# Substitutions in a minibinder against a DUF559 domain-containing protein

The target is a DUF559 domain-containing protein from unclassified Demequina.

Target sequence: MSVLENLDIAALCTSPLEQVVLLDAALNRGLLDPGGLPFLRHGTEARRRWVVSSVDARAQSLLESIARVELREAGLTVIPQAEIAGVGAVDLLVEGHVVVETDGYEFHRRRDQFARDRDRDRQLALDGYATLRYASGDVLRDPGRIVEDVVAVLWRRGWFSPTVRTNLDRAARVSGPRWWSLPASRH

Starting binder sequence: DAKRRFKELYIRILKELIRPLRAMWKNGPSREAQREAFWKYMLRLEEVMGRRRRRERRRRRRRR

Computed backbone of the complex, before any changes:
Amino acid sequence: MSVLENLDIAALCTSPLEQVVLLDAALNRGLLDPGGLPFLRHGTEARRRWVVSSVDARAQSLLESIARVELREAGLTVIPQAEIAGVGAVDLLVEGHVVVETDGYEFHRRRDQFARDRDRDRQLALDGYATLRYASGDVLRDPGRIVEDVVAVLWRRGWFSPTVRTNLDRAARVSGPRWWSLPASRH
Amino acid sequence: DAKRRFKELYIRILKELIRPLRAMWKNGPSREAQREAFWKYMLRLEEVMGRRRRRERRRRRRRR
């Protein structure tokens, strides 16, 4: 059974968000051709359309996929793996102002990696970005907090434009309570 | 080679993830158990495959 066939069957036993996480990982690793996505057959048409529109092959971890979907579903503009001069690629750049970094839990983290992360965070601050960093537990347990924190930063820093407000209001009217994070229907 | 081995490992882990989730979906103890099983297996997969890529990108930046 192919990668696509297994990921299509996943619609029967995963939430829409969980299916996006699986698809992103396969796309990012070159294990799945994006041209196969229109051929997903399981789940409702609405679910399939949402899943296809929600994947992003730039996600390098499940944590990035979760944070991206949460932020985009809230109406925020998210650029995954945004290149920032003097820093390199950041996990997510939100509304051009807020960097969101998601860190896997690593028990082998070395002292030099810690220092490099601090150097990058300092450079981002000097360049006028706000950086929010989340451990895997934060993302998995309460991904909605990421949205709340980003919105609070946008507001406090004077980056909460009328366009951002309009987009957030529109998203709240269209989306029900996070239906895409719920488990697949039984039966 | 290495890419082919990673693809085979990914397919194996994906099958190992989907099979128990489908069984739990019909008769499982709770939605929380199903969600936790998904994240447990997915985190294992991503530790093997995703961490190597992030470290390689950071090292290439520094070499310049």

All structures and binding changes described here were predicted by computer, and none was measured.

## Trial 1: F38L

The substitution was F38L, and the binder's predicted hold on the target became looser. F38, in the binder's second helix, had packed against target T14, E18, V21 and L22. With leucine, the binder could not be placed with confidence. Leucine is also hydrophobic, so the loss suggested that this patch needed the size or flat face of the ring.

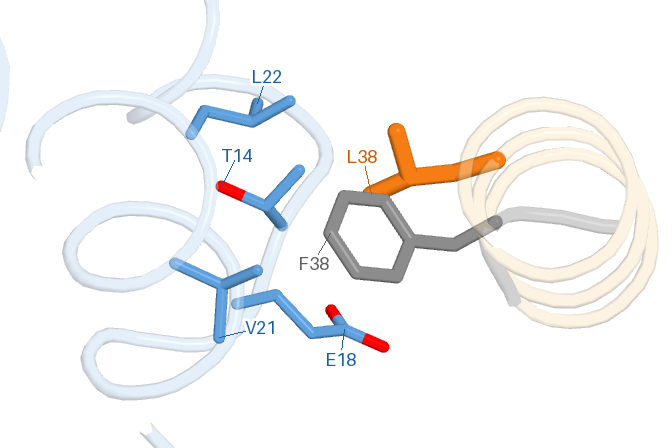
F38L beside target T14, E18, V21 and L22, with the old side chain in gray, the new one in orange and target residues in blue. These views use one predicted model apiece and draw its polar contacts as dashes; the text goes by what most predictions agree on, which may be fewer bonds.

## Trial 2: I18V/W25H/Q34I/L43F

Introduced into the starting design, I18V/W25H/Q34I/L43F produced a loss in predicted binding. In the binder's first helix, I18 had touched target N6, while W25 had hydrogen-bonded to the backbone of target L12 and lain against C13, T14, A184 and R186. In the second helix, L43 had met target L62, and Q34 had no lasting partner. The variant had no reliable pose, and no single substitution could be blamed.

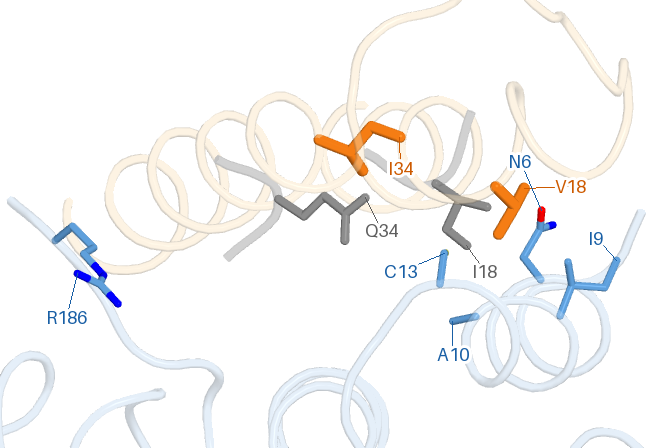
I18V and Q34I with target N6, I9, A10, C13 and R186.

## Trial 3: F38Y/R53K

Predicted affinity following F38Y/R53K turned out lower. Tyrosine kept the ring but added a hydroxyl, which may have been awkward near target V21 and L22. Lysine kept the charge of binder R53 but lacked its guanidinium group, and the arginine had hydrogen-bonded to target N28 and lain along R29. With the pose uncertain, either substitution could have been responsible.

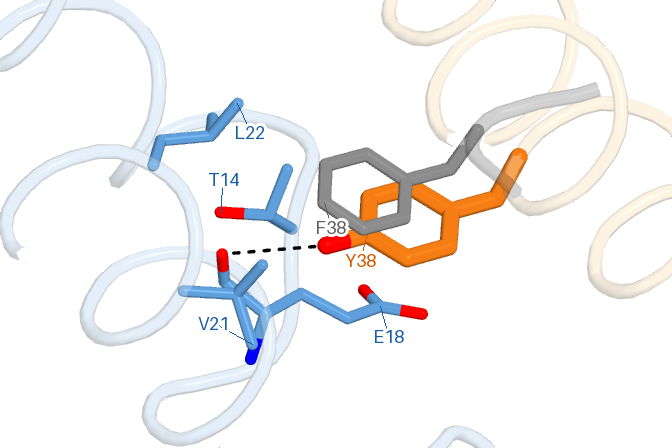
F38Y with target T14, E18, V21 and L22.

## Trial 4: L43E/R53Y

With L43E/R53Y, the modelled hold on the target was looser. Glutamate put a charge where binder L43 had made a hydrophobic contact with target L62, a plausible cost. Tyrosine removed the like-charge pairing of binder R53 with target R29, but also replaced the hydrogen-bond partner of target N28. No dependable pose emerged to show what the new side chains did.

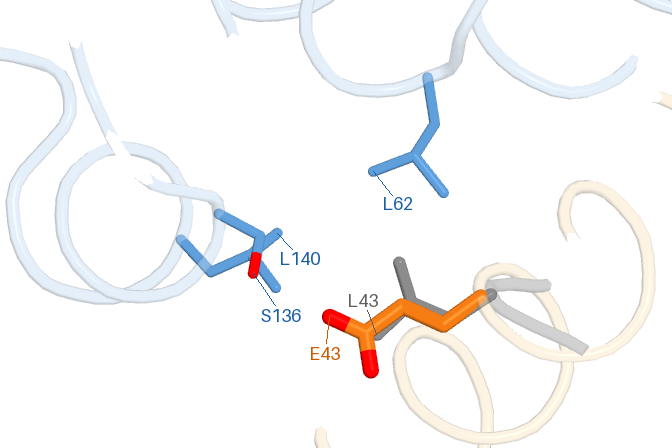
L43E with target L62, S136 and L140.

## Trial 5: L14Q/R54S

Introducing L14Q/R54S produced a loss in computed binding and left the binder's position unresolved. L14, in the first helix, had rested on target N6, L7 and L22, whereas binder R54 had no consistent contact. A polar amide against those target leucines was the likelier cause, although it was not tested alone.

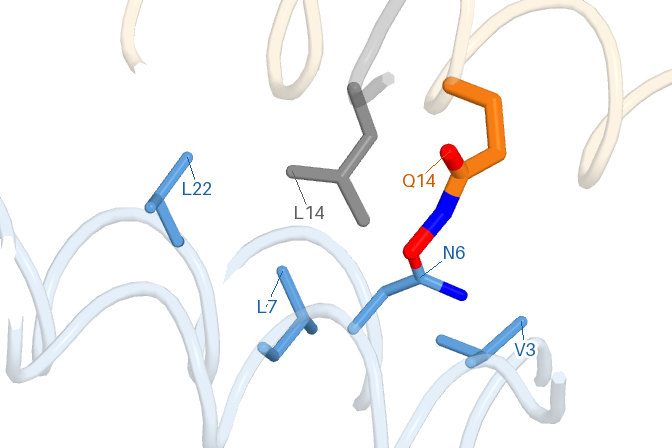
L14Q with target V3, N6, L7 and L22.

## Trial 6: W39I

Predicted affinity following W39I turned out higher. The tryptophan, in the second helix, had reached target E18, V21, L62, I66 and L140. Isoleucine touched only L140, and the binder shifted on the target. The bulky indole may have kept the helix from settling, despite its broader contact. This variant became the best design so far.

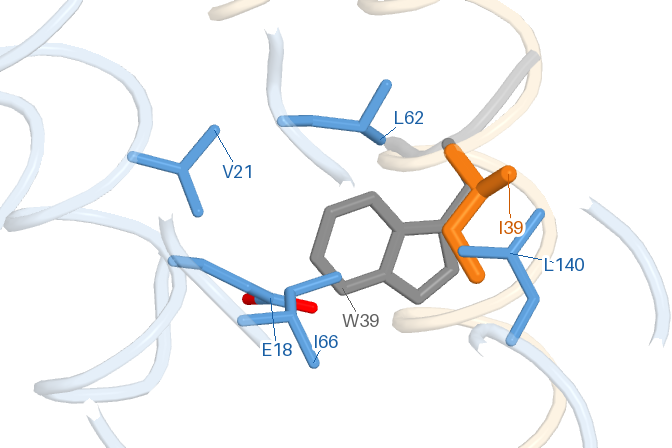
W39I with target E18, V21, L62, I66 and L140.

## Trial 7: K15I/P20H/W25H/G50E

The substitutions were K15I/P20H/W25H/G50E, and the predicted hold became tighter. Binder W25 had been lying on target C13 and T14. H25 kept C13, packed against P183 and S185, and hydrogen-bonded to the P183 backbone, while its own backbone bonded to S185. Binder I15 only grazed target N6, which the lysine had packed against.

Positions 20 and 50 had no steady partner before or after, but replacing proline and glycine may have stabilized the helices. The pose moved again, bringing binder I18 onto target A10 and taking binder Y10 off target A26. The credit belonged to the group, especially as W25H had also been part of the loss in trial 2. All four substitutions were carried forward.

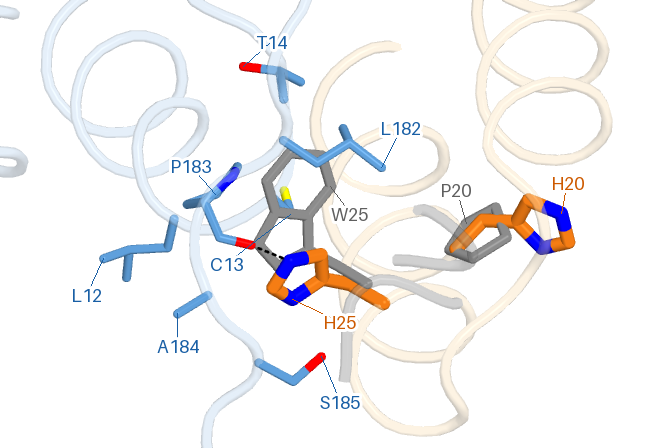
W25H and P20H with target L12, C13, T14 and residues L182 to S185.

## Trial 8: F38R

Introduced into the best design so far, F38R produced a large loss in predicted binding. The phenylalanine had still covered target E18, V21 and L22, and with arginine there was no trustworthy pose. Although E18 offered an opposite charge, the hydrophobic surface beside it probably mattered more. Together with the leucine and tyrosine variants, this pointed to a need for a fully nonpolar ring.

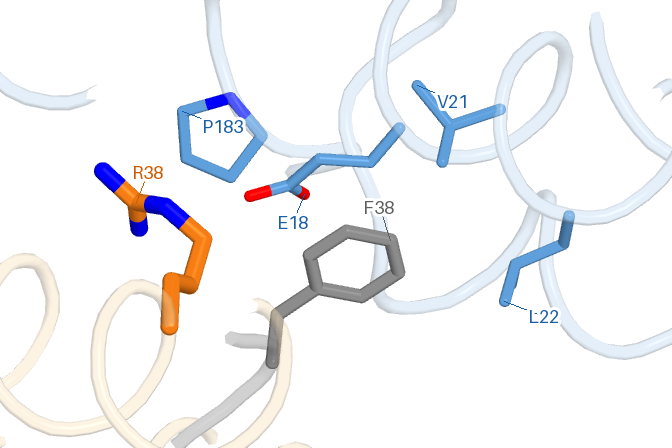
F38R with target E18, V21, L22 and P183.

## Trial 9: E46D

Computed affinity following E46D turned out higher. In the second helix, E46 had packed on target S61 and hydrogen-bonded to the L62 backbone. Aspartate preserved both contacts and added a salt bridge to target R29, while binder Y10 also gained packing and a hydrogen bond with R29. The shorter side chain apparently placed the same charge better. E46D was kept.

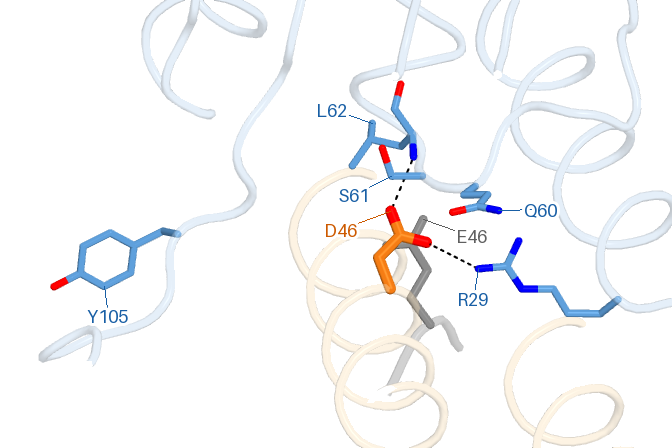
E46D with target R29, Q60, S61, L62 and Y105.

## Trial 10: I11M/I15H/R54N/R61Q

With I11M/I15H/R54N/R61Q, the predicted hold was much looser. In the first helix, M11 kept the isoleucine's contact with target V3 but lost L31, and H15 exchanged packing on target N6 for a hydrogen bond. Near the binder's C terminus, N54 gave up a salt bridge to target E106, and Q61 removed a positive charge close to target R116.

The binder shifted, and its Y10 left target R29. The new hydrogen bond and the relief of charge repulsion seemed not to offset these losses, though the individual effects could not be separated.

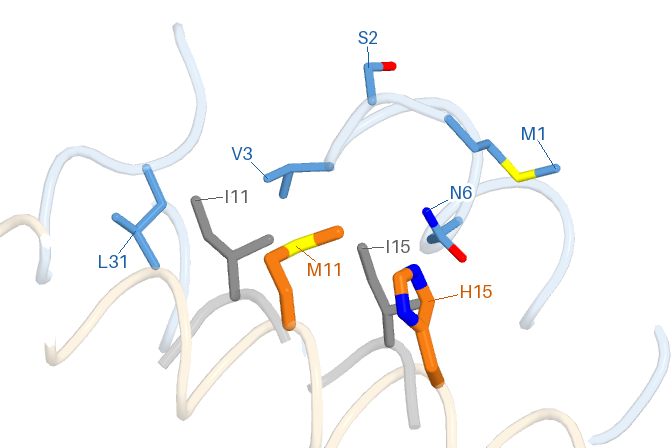
I11M and I15H with target M1, S2, V3, N6 and L31.

## Trial 11: L17H/I18V/I39V/M42A

Adding L17H/I18V/I39V/M42A to the best design so far produced a large loss in modelled binding. Binder I18 had spanned target N6, L7, A10 and L22, but valine reached only A10. Binder A42 retained target L62 and lost the methionine's contact with V21. Binder V39 still met target L140, while H17 lost the leucine's faint contact with target L22. Reduced hydrophobic packing from both helices was a likely explanation.

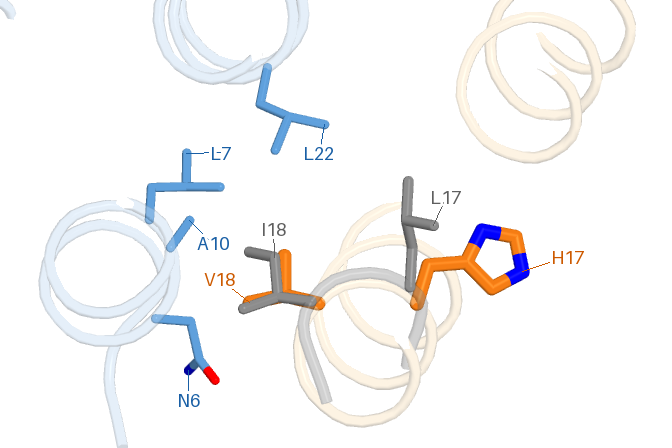
I18V and L17H with target N6, L7, A10 and L22.

## Trial 12: L14I

Predicted affinity following L14I turned out far lower. The leucine had only brushed target L7, L22 and A26, and isoleucine brushed L7 alone. Elsewhere, binder Y10 lost its hydrogen bond to target R29, I11 left target L31, and I18 left target L7. The direct contacts were too light to explain so large a drop. Branching close to the backbone may have disturbed how the first helix sat.

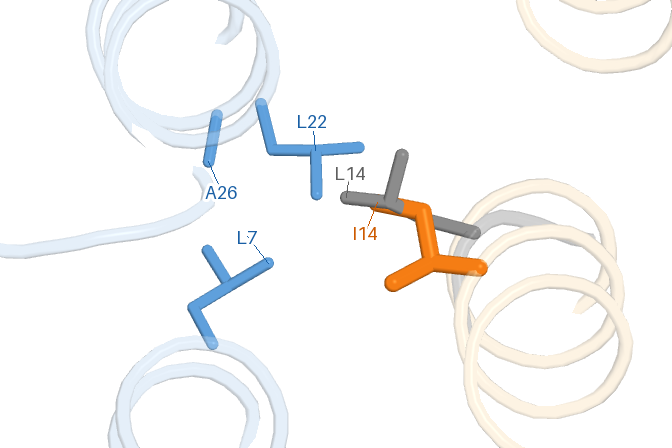
L14I with target L7, L22 and A26.

## Trial 13: I11E/R19Q

The substitutions were I11E/R19Q, and the computed hold became tighter. Binder E11 packed on target V3 and L31 as isoleucine had, presumably through the nonpolar part of its side chain. Q19 just reached target N6, where the arginine had lacked a steady contact. Binder K7 gained a hydrogen bond to the target G30 backbone, and binder L14 settled against target A26.

The first helix may have been better seated, but the contacts did not show which substitution helped. Both were carried forward.

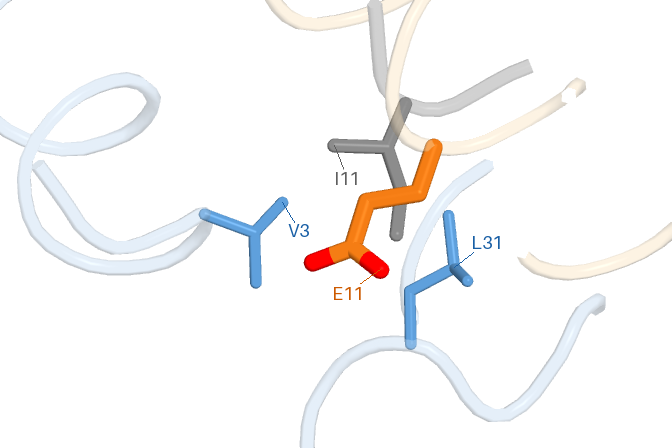
I11E with target V3 and L31.

## Trial 14: E47A

Introduced into the best design so far, E47A produced essentially no net change in predicted binding. E47, in the second helix, had lain against target Y105. Alanine scarcely reached that ring, and binder E50 also lost touch with it, suggesting that this packing contributed little. E47 was retained.

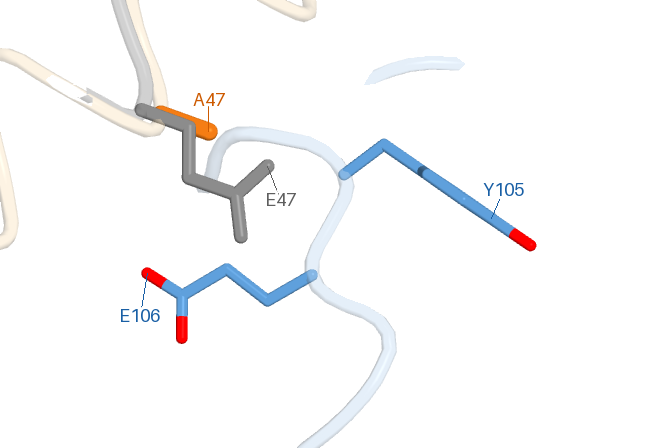
E47A with target Y105 and E106.

## Trial 15: M49F

Modelled affinity following M49F was about unchanged. Both side chains packed against target R29 from the second helix. Binder R53 gained a hydrogen bond to target Q60, while binder R31 lost its salt bridge to target E18 and the contacts with target Y105 lapsed. The position appeared to accept either a flexible or an aromatic hydrophobic group, and methionine stayed.

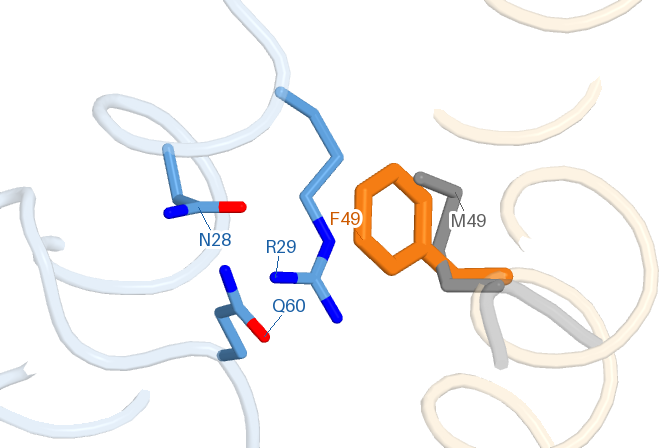
M49F with target N28, R29 and Q60.

## Trial 16: G28R

With G28R, the predicted hold was neither clearly tighter nor looser. G28, in the loop between the binder's helices, had no stable target contact. Arginine brought a positive charge near target R186, but solvent may have screened the repulsion at this edge of the site. The substitution was not adopted.

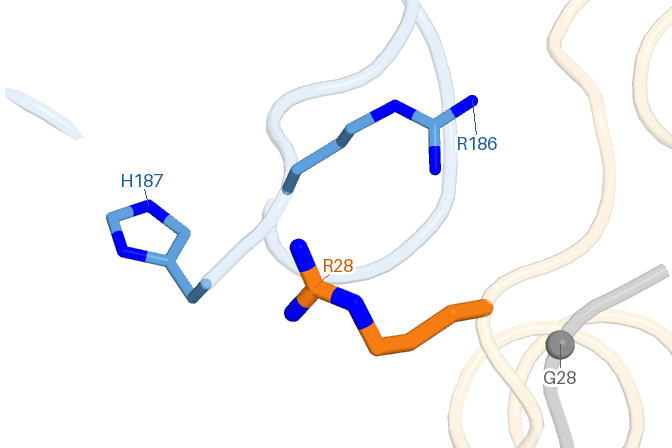
G28R with target R186 and H187.

## Trial 17: E11Q/L21S/R35V/D46N

Introducing E11Q/L21S/R35V/D46N produced a large loss in predicted binding, and the binder could no longer be positioned reliably. Binder E11 had packed on target V3 and L31, and binder L21 had skimmed target C13 and T14. Valine could not reproduce a side-chain hydrogen bond from binder R35 to the target L140 backbone. Asparagine removed the charge of binder D46, which had bonded to the target L62 backbone. Weakening these polar anchors was a plausible cause, but none was isolated.

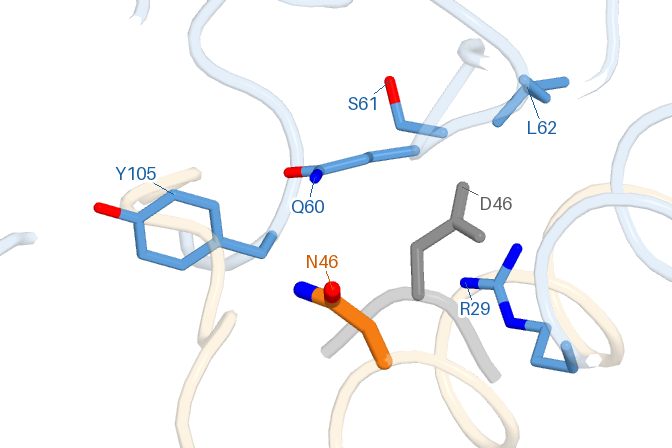
D46N, with the variant laid onto the earlier design's pose, beside target R29, Q60, S61, L62 and Y105.

## The resulting design

The best design overall came from trial 13 and carried I11E/K15I/Q19 chemistry in the first helix alongside the other retained changes; in full, its substitutions were I11E/K15I/R19Q/P20H/W25H/W39I/E46D/G50E. It had a confidently modelled interface and was predicted to bind far better than the start.

Final sequence: DAKRRFKELYERILIELIQHLRAMHKNGPSREAQREAFIKYMLRLDEVMERRRRRERRRRRRRR

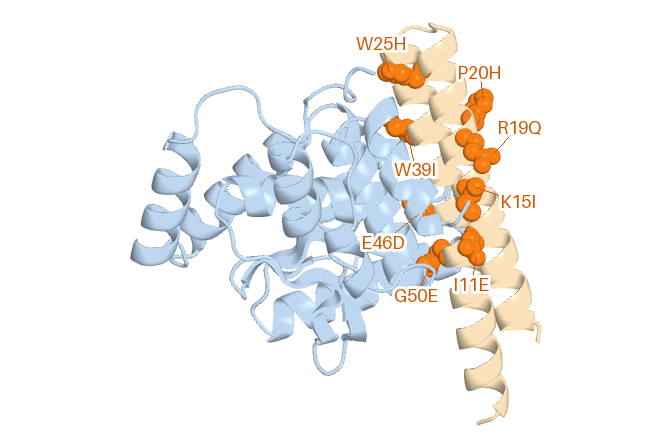
The whole final complex, with the target in pale blue, the binder in pale orange and side chains that differ from the start as orange spheres.

## What the predictions favored for this target

The predictions favored hydrophobic packing from both binder helices around target V21 and L22. Single substitutions gave the firmest support to phenylalanine at binder position 38, leucine at 14, and isoleucine over tryptophan at 39, against target L140. Grouped trials also suggested keeping binder I18 against target N6, L7, A10 and L22, binder M42 against target V21 and L62, and binder L43 against target L62 and L63.

Around that core, aspartate was preferred to glutamate at binder position 46. Its hydrogen bond to the target L62 backbone persisted in the final model, although its salt bridge to target R29 did not. Binder K7, H25 and R35 bonded to the target backbone at G30, L12 and L140 respectively, binder R31 paired with target E18, and binder Y10 lay against target R29 and L31. Binder positions 28, 47 and 49 tolerated the substitutions tried.

The clearest things to avoid were a smaller or charged side chain at binder position 38 and isoleucine at 14. On weaker evidence, the predictions also disfavored polar residues at 14 and 43, trimming 18 and 42, and removing the charges at 35 and 46.